# Substitutions in an antibody Fv designed against PrGVORF18

Target, PrGVORF18 from Betabaculovirus: MLSLSINVQNNIIPILYVNDKIYFGLTEIQEYFNLTYNNCYIDSFKCGDIVNETTKFDNNKLFITETGLVLLLERKNIHYNCYWFIISIAKNVINSFNNNENNTCDDDAVISILKTIDDNVKIIKDYVTVMPV

Starting Fv, numbered sequentially along each chain: VH: EVQLVQSGAEVKKPGSSVKVSCKASGYTVTDAFVHWVRQAPGQSLEWIGYIHEEKGEIDYNQKFKNRATLTVDNPTNTAYMELSSLRSEDTAFYYCVNHLQGERYWGQGTLVTVSS VL: DIQLTQSPSTLSASVGDRVTITCRASESNIFFSSAFSTWFQQKPGKAPKLLMYALDVLGSGVPSRFSGSGSGTEFTLTISSLQPDDFATYYCQQYWPSGISFGQGTKVEVK

Backbone model:
């Protein structure tokens, strides 16, 4: 289980990673897309129902899944490129934490992780246009 | 009721161009992601590109980037796909697919036959 | 580009059978997400019809005997009890930053 936050274009988005599933803070996703809650029902989950352990998040804080994020984009007619930007940052950060827990902390391992993140960001920049909402 | 009506079948010579129309009713075409997809007879589907007129977004499959042009005519509520430098391999059914709020509305398809 | 491979390519079945169609992506990377897994149904002479999107969300008017699931680079369409209306060709689809990929199709035909 990982509980962390990612920075997406100066927006801080809470993340839970549990059983190979990524959960995103609902309020922060709505703020990122400048959406109102009343316009779109998306299945959401309390932090305390996702994890049995203490996290940095309040147990009543609501999260959505990757599927919930896609449904939000579909129902709000937002291009999927916004998803790719968020998910690529989230997965890179998660992979970095998982790899560091399993490896010794040396310069070559850190450089390799940073290069992987940089390469993925360049791919996103080349293929993805993120529209401000 | 949402409907997409495409222009009729066309027979073209190699090297020429074709422009397929897709007229929408029941919604405003500029509000949708309008995808174009083709299917050669007996084959799978192949994505050509999309246009979202209101957002000013256009993207193409790299295979088609130099030959395909997607446009929207707002007054007639009609989307267009033009394919240039036609060859026999371009013989296919061409579909417009309007992606709006979780729904995919397909046109009836336009058969384009490229033969000498 | 990421390719999608469906299995089986052809499936013979009887009314009432449980049918499973599998779609596998050619590679796994940070851009793969089963949340973009989409299925279409196509009958001869007709345009494809949206069956399922966002992995397990039914399209409008699609009966509940259809379900979707996915794990890793693989996602599946299941028909719990095949009906006469379900004999058709099924295509999987995946969205990628570089575009849209379709599987080669699975024809479900009468045994």
């Amino acid at each position: 289980m990982l509980s962390l936050s990612i920075n997406v274009q100066n927006n801080i988005i809470p993340i839970l990673y549990v059983n190979d599933k990524i959960y995103f803070g609902l309020t922060e996703i709505q703020e990122y897309f400048n959406l109102t809650y009343n316009n779109c029902y998306i299945d959401s989950f309390k932090c305390g129902d996702i994890v049995n352990e203490t996290t940095k998040f309040d147990n009543n804080k609501l999260f959505i899944t990757e599927t919930g994020l896609v449904l939000l984009l579909e129902r709000k007619n937002i291009h999927y490129n916004c998803y790719w930007f968020i998910i690529s940052i989230a997965k890179n950060v998660i992979n970095s934490f998982n790899n560091n827990e399993n490896n010794t902390c040396d310069d070559d391992a850190v450089i390799s992780i940073l290069k992987t993140i940089d390469d993925n960001v360049k791919i996103i920049k080349d293929y993805v246009t993120v529209m401000p909402v | 009721e949402v409907q997409l009506v495409q222009s009729g079948a066309e027979v073209k010579k190699p090297g020429s161009s074709v422009k397929v129309s897709c007229k929408a009713s029941g919604y405003t075409v500029t509000d949708a992601f309008v995808h174009w997809v083709r299917q050669a007879p007996g084959q799978s589907l192949e994505w050509i590109g999309y246009i979202h007129e209101e957002k000013g977004e256009i993207d193409y499959n790299q295979k088609f980037k130099n030959r395909a042009t997607l446009t929207v005519d707002n007054p007639t509520n009609t989307a267009y796909m033009e394919l240039s430098s036609l060859r026999s391999e371009d013989t296919a059914f061409y579909y417009c697919v309007n992606h709006l709020q979780g729904e995919r509305y397909w046109g009836q398809g336009t058969l384009v036959t490229v033969s000498s | 580009d990421i390719q999608l491979t469906q299995s089986p390519s052809t499936l013979s079945a009887s009314v009432g059978d449980r049918v499973t169609i599998t779609c596998r992506a050619s590679e796994s990377n940070i851009f793969f997400s089963s949340a973009f897994s989409t299925w279409f149904q196509q009958k001869p002479g007709k345009a494809p019809k949206l069956l399922m999107y966002a992995l397990d969300v039914l399209g409008s008017g699609v009966p509940s005997r259809f379900s979707g699931s996915g794990s890793g680079t693989e996602f599946t369409l299941t028909i719990s009890s095949l009906q006469p209306d379900d004999f058709a060709t099924y295509y999987c689809q995946q969205y990628w930053p570089s575009g849209i990929s379709f599987g080669q199709g699975t024809k479900v035909e009468v045994k």

All structures and binding effects described here came from computation rather than measurement.

## Round 1

With VH p.Phe33Ile, VH p.Gln101Tyr and VL p.Phe36Leu, the Fv was predicted to bind more tightly than the starting design and became the reference. In CDR-H3, VH Tyr101 packed against target Asn77, which the glutamine had only grazed. VH Ile33 exchanged target His79 for Met131, while VL Leu36 retained target Val70, Tyr83 and Trp84 but lost Tyr80. The tyrosine's broad ring may have helped, although no substitution was tested alone.

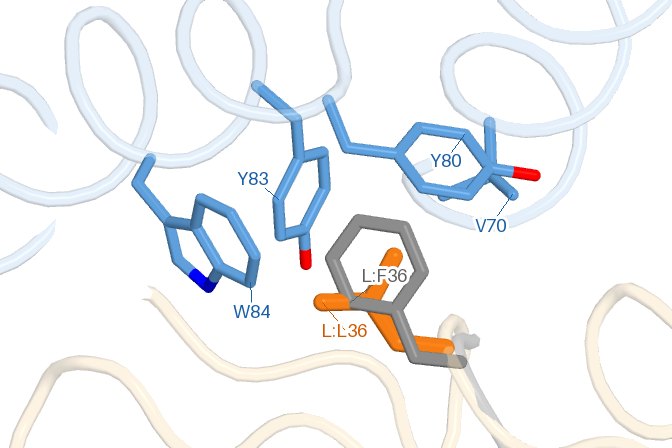
VL p.Phe36Leu near target Val70, Tyr80, Tyr83 and Trp84, with the old side chain gray, the new orange and the target blue. Throughout, dashed lines are the polar contacts of just the one model drawn; the text follows the consensus of the predictions, so the two can differ.

## Round 2

Combining VH p.His35Ala, VH p.Tyr101His and VL p.Ser33Asp gave a far poorer predicted binder, with no reliable placement on the target. VL Ser33 had hydrogen-bonded to target Glu66 and Tyr83, so an aspartate might have been repelled by the glutamate. Alanine also removed the ring with which VH His35 had contacted target residues 131–133.

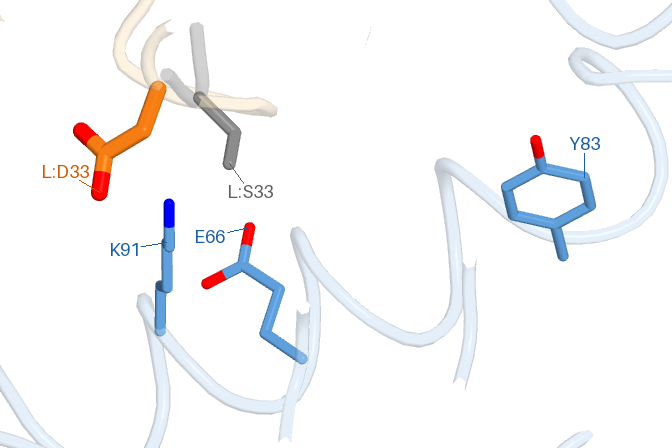
VL p.Ser33Asp near target Glu66, Tyr83 and Lys91.

## Round 3

VH p.Ile33Ser, VL p.Ala54Ser and VL p.Ser98Gly together underperformed badly in silico, leaving the binding geometry uncertain. VH Ile33 had rested against target Asn77 and Met131, VL Ala54 against Val70, and VL Ser98 against Tyr127. Smaller or more polar replacements plausibly weakened this packing.

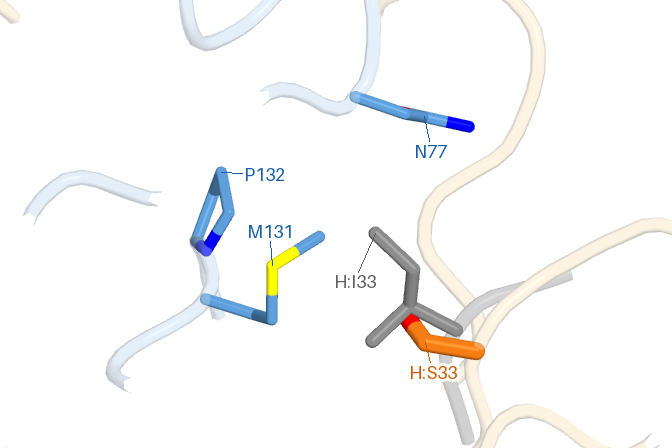
VH p.Ile33Ser, overlaid on the earlier design's pose, near target Asn77, Met131 and Pro132.

## Round 4

The variant carrying VH p.Tyr50Ile, VL p.Ile30Glu and VL p.Tyr53Thr probably came out behind in the prediction. As the Fv shifted, VL Glu30 met target Thr116 instead of Ser88, Lys91 and Asn120, and VH Ile50 met His79 instead of Thr129 and Met131. VL Thr53 hydrogen-bonded to target Glu74, perhaps too little compensation for losing the tyrosine's packing against Leu71.

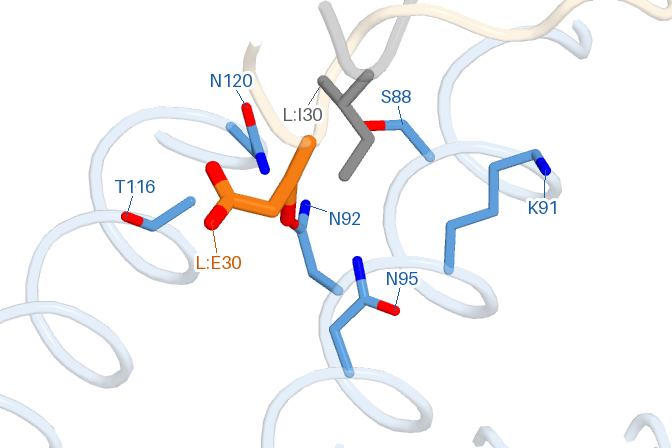
VL p.Ile30Glu near target Ser88, Lys91, Thr116 and Asn120.

## Round 5

VL p.Tyr95Lys and VL p.Trp96Phe, both in CDR-L3, outperformed the reference in silico and were carried forward. The Fv repositioned, and VL Lys95 gave up the tyrosine's contacts with the target's C-terminus, stayed against Tyr80 and formed a salt bridge with Glu74. VL Phe96 made a backbone hydrogen bond to target Tyr80, whereas the tryptophan had scarcely reached the target. Charge complementarity was a plausible, though unisolated, contributor.

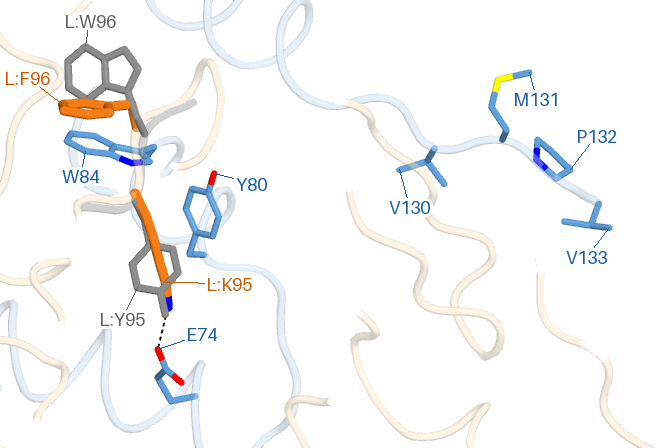
VL p.Tyr95Lys and VL p.Trp96Phe near target Glu74, Tyr80, Trp84 and Pro132.

## Round 6

After VH p.Tyr101Pro and VL p.Phe96Ser, the Fv was predicted to bind much more weakly. It moved, losing the backbone hydrogen bonds from these positions to target Asn77 and Tyr80, respectively, and that between VH Gly102 and target Glu74. Proline lacks an amide hydrogen and restricts the backbone, so it may have distorted CDR-H3.

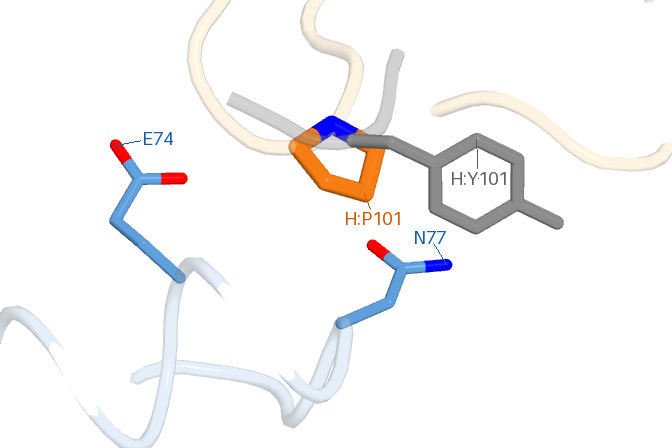
VH p.Tyr101Pro near target Glu74 and Asn77, with the old binder overlaid on the new pose.

## Round 7

VH p.Asp31Ser, VH p.Ile58Pro and VL p.Gly99Leu yielded a poorer predicted binder. Despite a change of pose, VH Ser31 preserved its backbone hydrogen bond to target Asn77, and VH position 58 had little contact to lose. VL Leu99, however, lost the glycine's backbone bond to target Tyr80, possibly because CDR-L3 needed glycine's flexibility there.

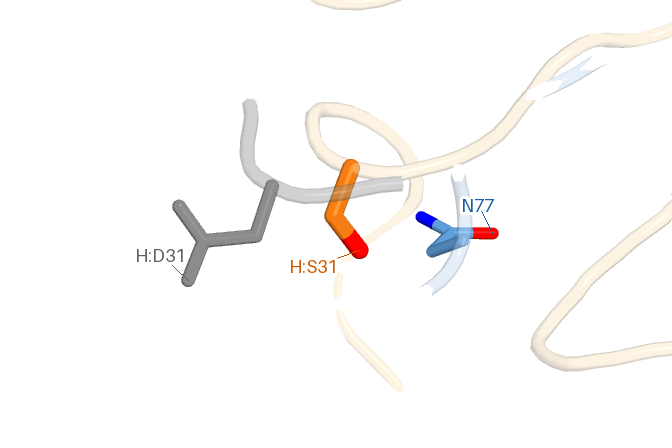
VH p.Asp31Ser near target Asn77.

## Round 8

Together, VL p.Phe31Ser, VL p.Lys95Asn and VL p.Ser98Asn came out far behind in the prediction. In an altered pose, VL Asn95 still touched target Tyr80 but no longer paired with Glu74, and VL Ser31 lost the phenylalanine's packing against Ile123 and Ile124. VL Asn98 remained against target Tyr127, suggesting that the lost charge or hydrophobic contact mattered more.

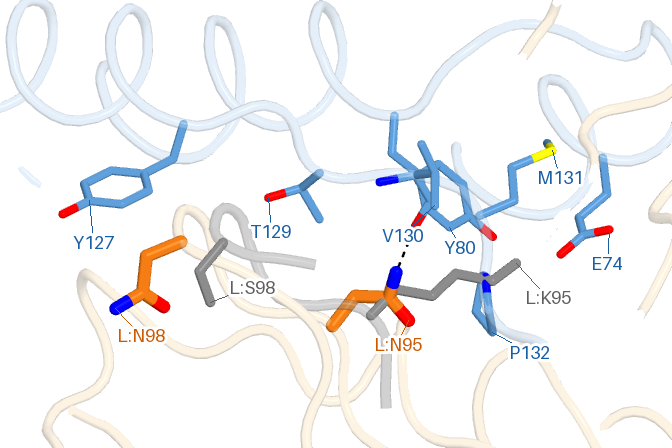
VL p.Lys95Asn and VL p.Ser98Asn near target Glu74, Tyr80, Tyr127 and Val130.

## Round 9

An Fv with VL p.Leu36Gly and VL p.Ser98Ile was predicted to bind more weakly. VL Ile98 maintained contact with target Tyr127. In this reference, VL Leu36 lay against target Val70, Tyr80, Tyr83 and Trp84; glycine hardly reached that hydrophobic patch and presumably left it unfilled.

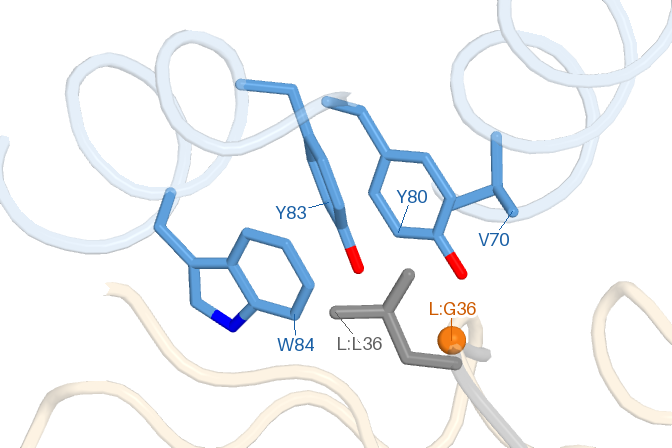
VL p.Leu36Gly near target Val70, Tyr80, Tyr83 and Trp84.

## Round 10

Pairing VL p.Ala35Gly with VL p.Tyr53Phe produced a much poorer predicted binder. The framework residue VL Phe53 still packed against target Leu71 and Glu74, but VL Gly35 lost the alanine's close fit with Glu66, Thr67 and Tyr83. VH His99 also disengaged from target Glu74. Removing the methyl group may have loosened CDR-L1, though the missing tyrosine hydroxyl could also have mattered.

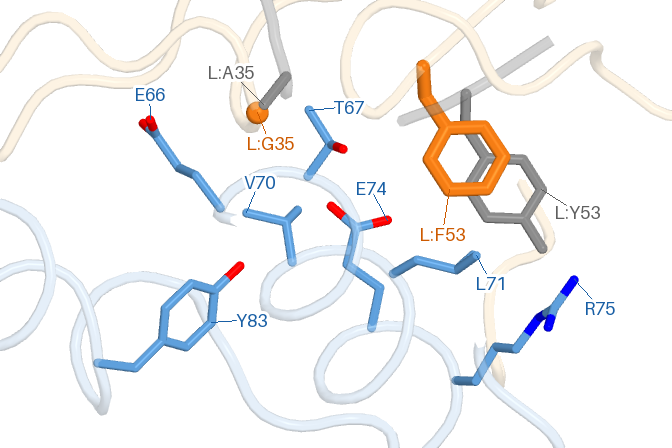
VL p.Ala35Gly and VL p.Tyr53Phe near target Glu66, Thr67, Leu71, Glu74 and Tyr83.

## Round 11

With VL p.Ala54Ser and VL p.Lys95Leu, the Fv underperformed severely in silico, and no dependable complex emerged. Leucine, like asparagine earlier, could not supply the lysine's salt bridge to target Glu74. Yet serine at VL 54, a position next to target Val70, had also featured in round 3, so either substitution could have been responsible.

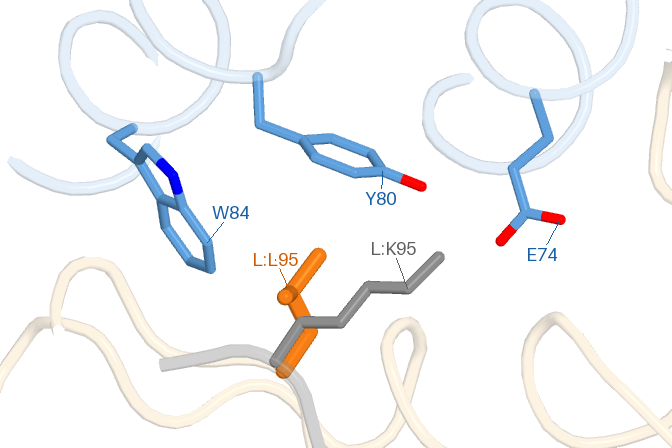
VL p.Lys95Leu near target Glu74, Tyr80 and Trp84.

## Round 12

VH p.Ile58Arg with VL p.Leu36Ile fell far behind in the prediction and could not be placed with confidence. VH Ile58 had only brushed target Thr129, so its contacts offered little explanation. At VL 36, where phenylalanine and leucine had both fitted, branching near the backbone may have suited the patch around target Tyr83 poorly.

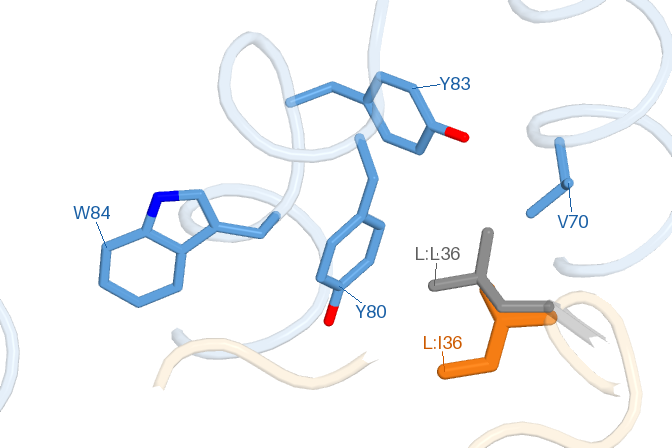
VL p.Leu36Ile near target Val70, Tyr80, Tyr83 and Trp84.

## Round 13

The combination of VH p.Gly102Ser, VL p.Phe32Trp and VL p.Ala35Thr was predicted to bind far more weakly, without a trustworthy pose. Each added bulk, which might have disturbed the backbone bond between VH Gly102 and target Glu74 or crowded the site of VL Ala35 beside target Glu66, Thr67 and Tyr83. VL Phe32 had been only marginally in contact.

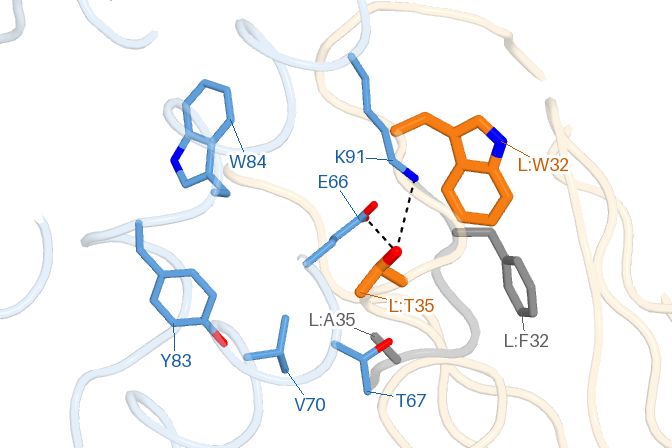
VL p.Ala35Thr and VL p.Phe32Trp near target Glu66, Thr67, Tyr83 and Trp84.

## Round 14

VH p.Asp31Glu, VH p.Ile33Tyr and VL p.Val57Thr gave a better predicted binder, which became the reference. VH Glu31 and VL Thr57 kept their predecessors' contacts with target Asn77 and Leu71, respectively. VH Tyr33 packed against target Asn77 and additionally His79, hydrogen-bonding to the latter's backbone. A ring bearing a hydroxyl plausibly suited this polar loop. Nearby, VH Lys55 gained a hydrogen bond to the target Asn77 backbone, while VH Tyr101 lost its bond to that residue.

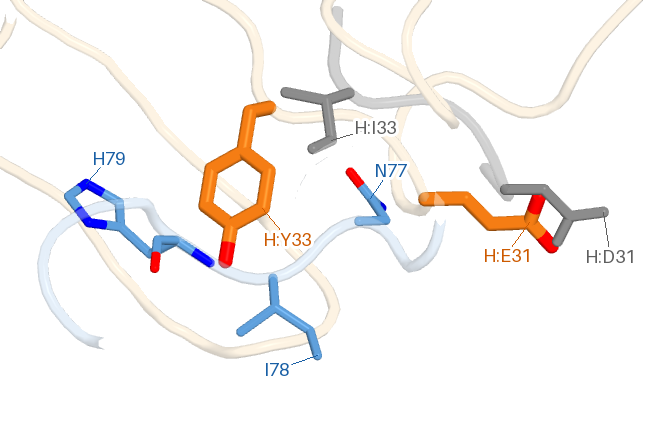
VH p.Ile33Tyr and VH p.Asp31Glu near target Asn77, Ile78 and His79.

## Features favored by the predictions

The best design combined the substitutions of rounds 1, 5 and 14. It had a confidently modelled interface and was predicted to bind far more tightly than the starting Fv.

Final Fv: VH: EVQLVQSGAEVKKPGSSVKVSCKASGYTVTEAYVHWVRQAPGQSLEWIGYIHEEKGEIDYNQKFKNRATLTVDNPTNTAYMELSSLRSEDTAFYYCVNHLYGERYWGQGTLVTVSS VL: DIQLTQSPSTLSASVGDRVTITCRASESNIFFSSALSTWFQQKPGKAPKLLMYALDTLGSGVPSRFSGSGSGTEFTLTISSLQPDDFATYYCQQKFPSGISFGQGTKVEVK

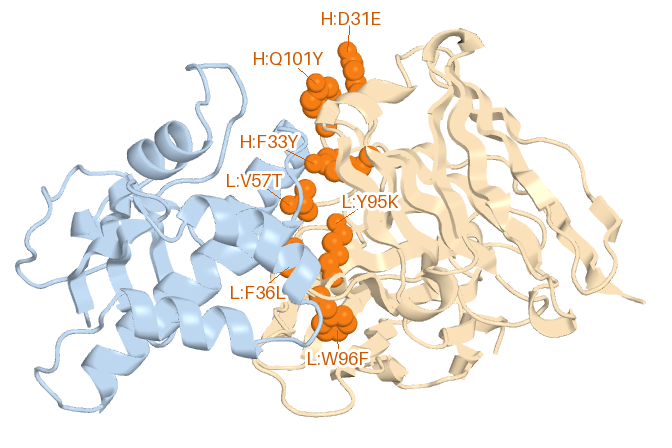
The final complex, with the target pale blue, the Fv pale orange and side chains differing from the start as orange spheres.

Because substitutions were always made in groups, individual preferences remained inferences. On the target's helices, the predictions favored positive charge at VL Lys95 and VH Arg104 opposite Glu74, and leucine at VL 36 against Val70, Tyr80, Tyr83 and Trp84. They favored small residues at VL Ser33, Ala35 and Ala54, with VL Tyr53 covering target Leu71. At the target's Asn77–His79 loop, they favored tyrosines at VH 33 and 101, supported by backbone hydrogen bonding.

The predictions argued against removing the charge at VL 95, placing an acid at VL 33 near target Glu66, and shrinking or β-branching VL 35 or 36. They also disfavored serine at VL 54, proline at VH 101, and replacement of the loop glycines at VH 102 and VL 99.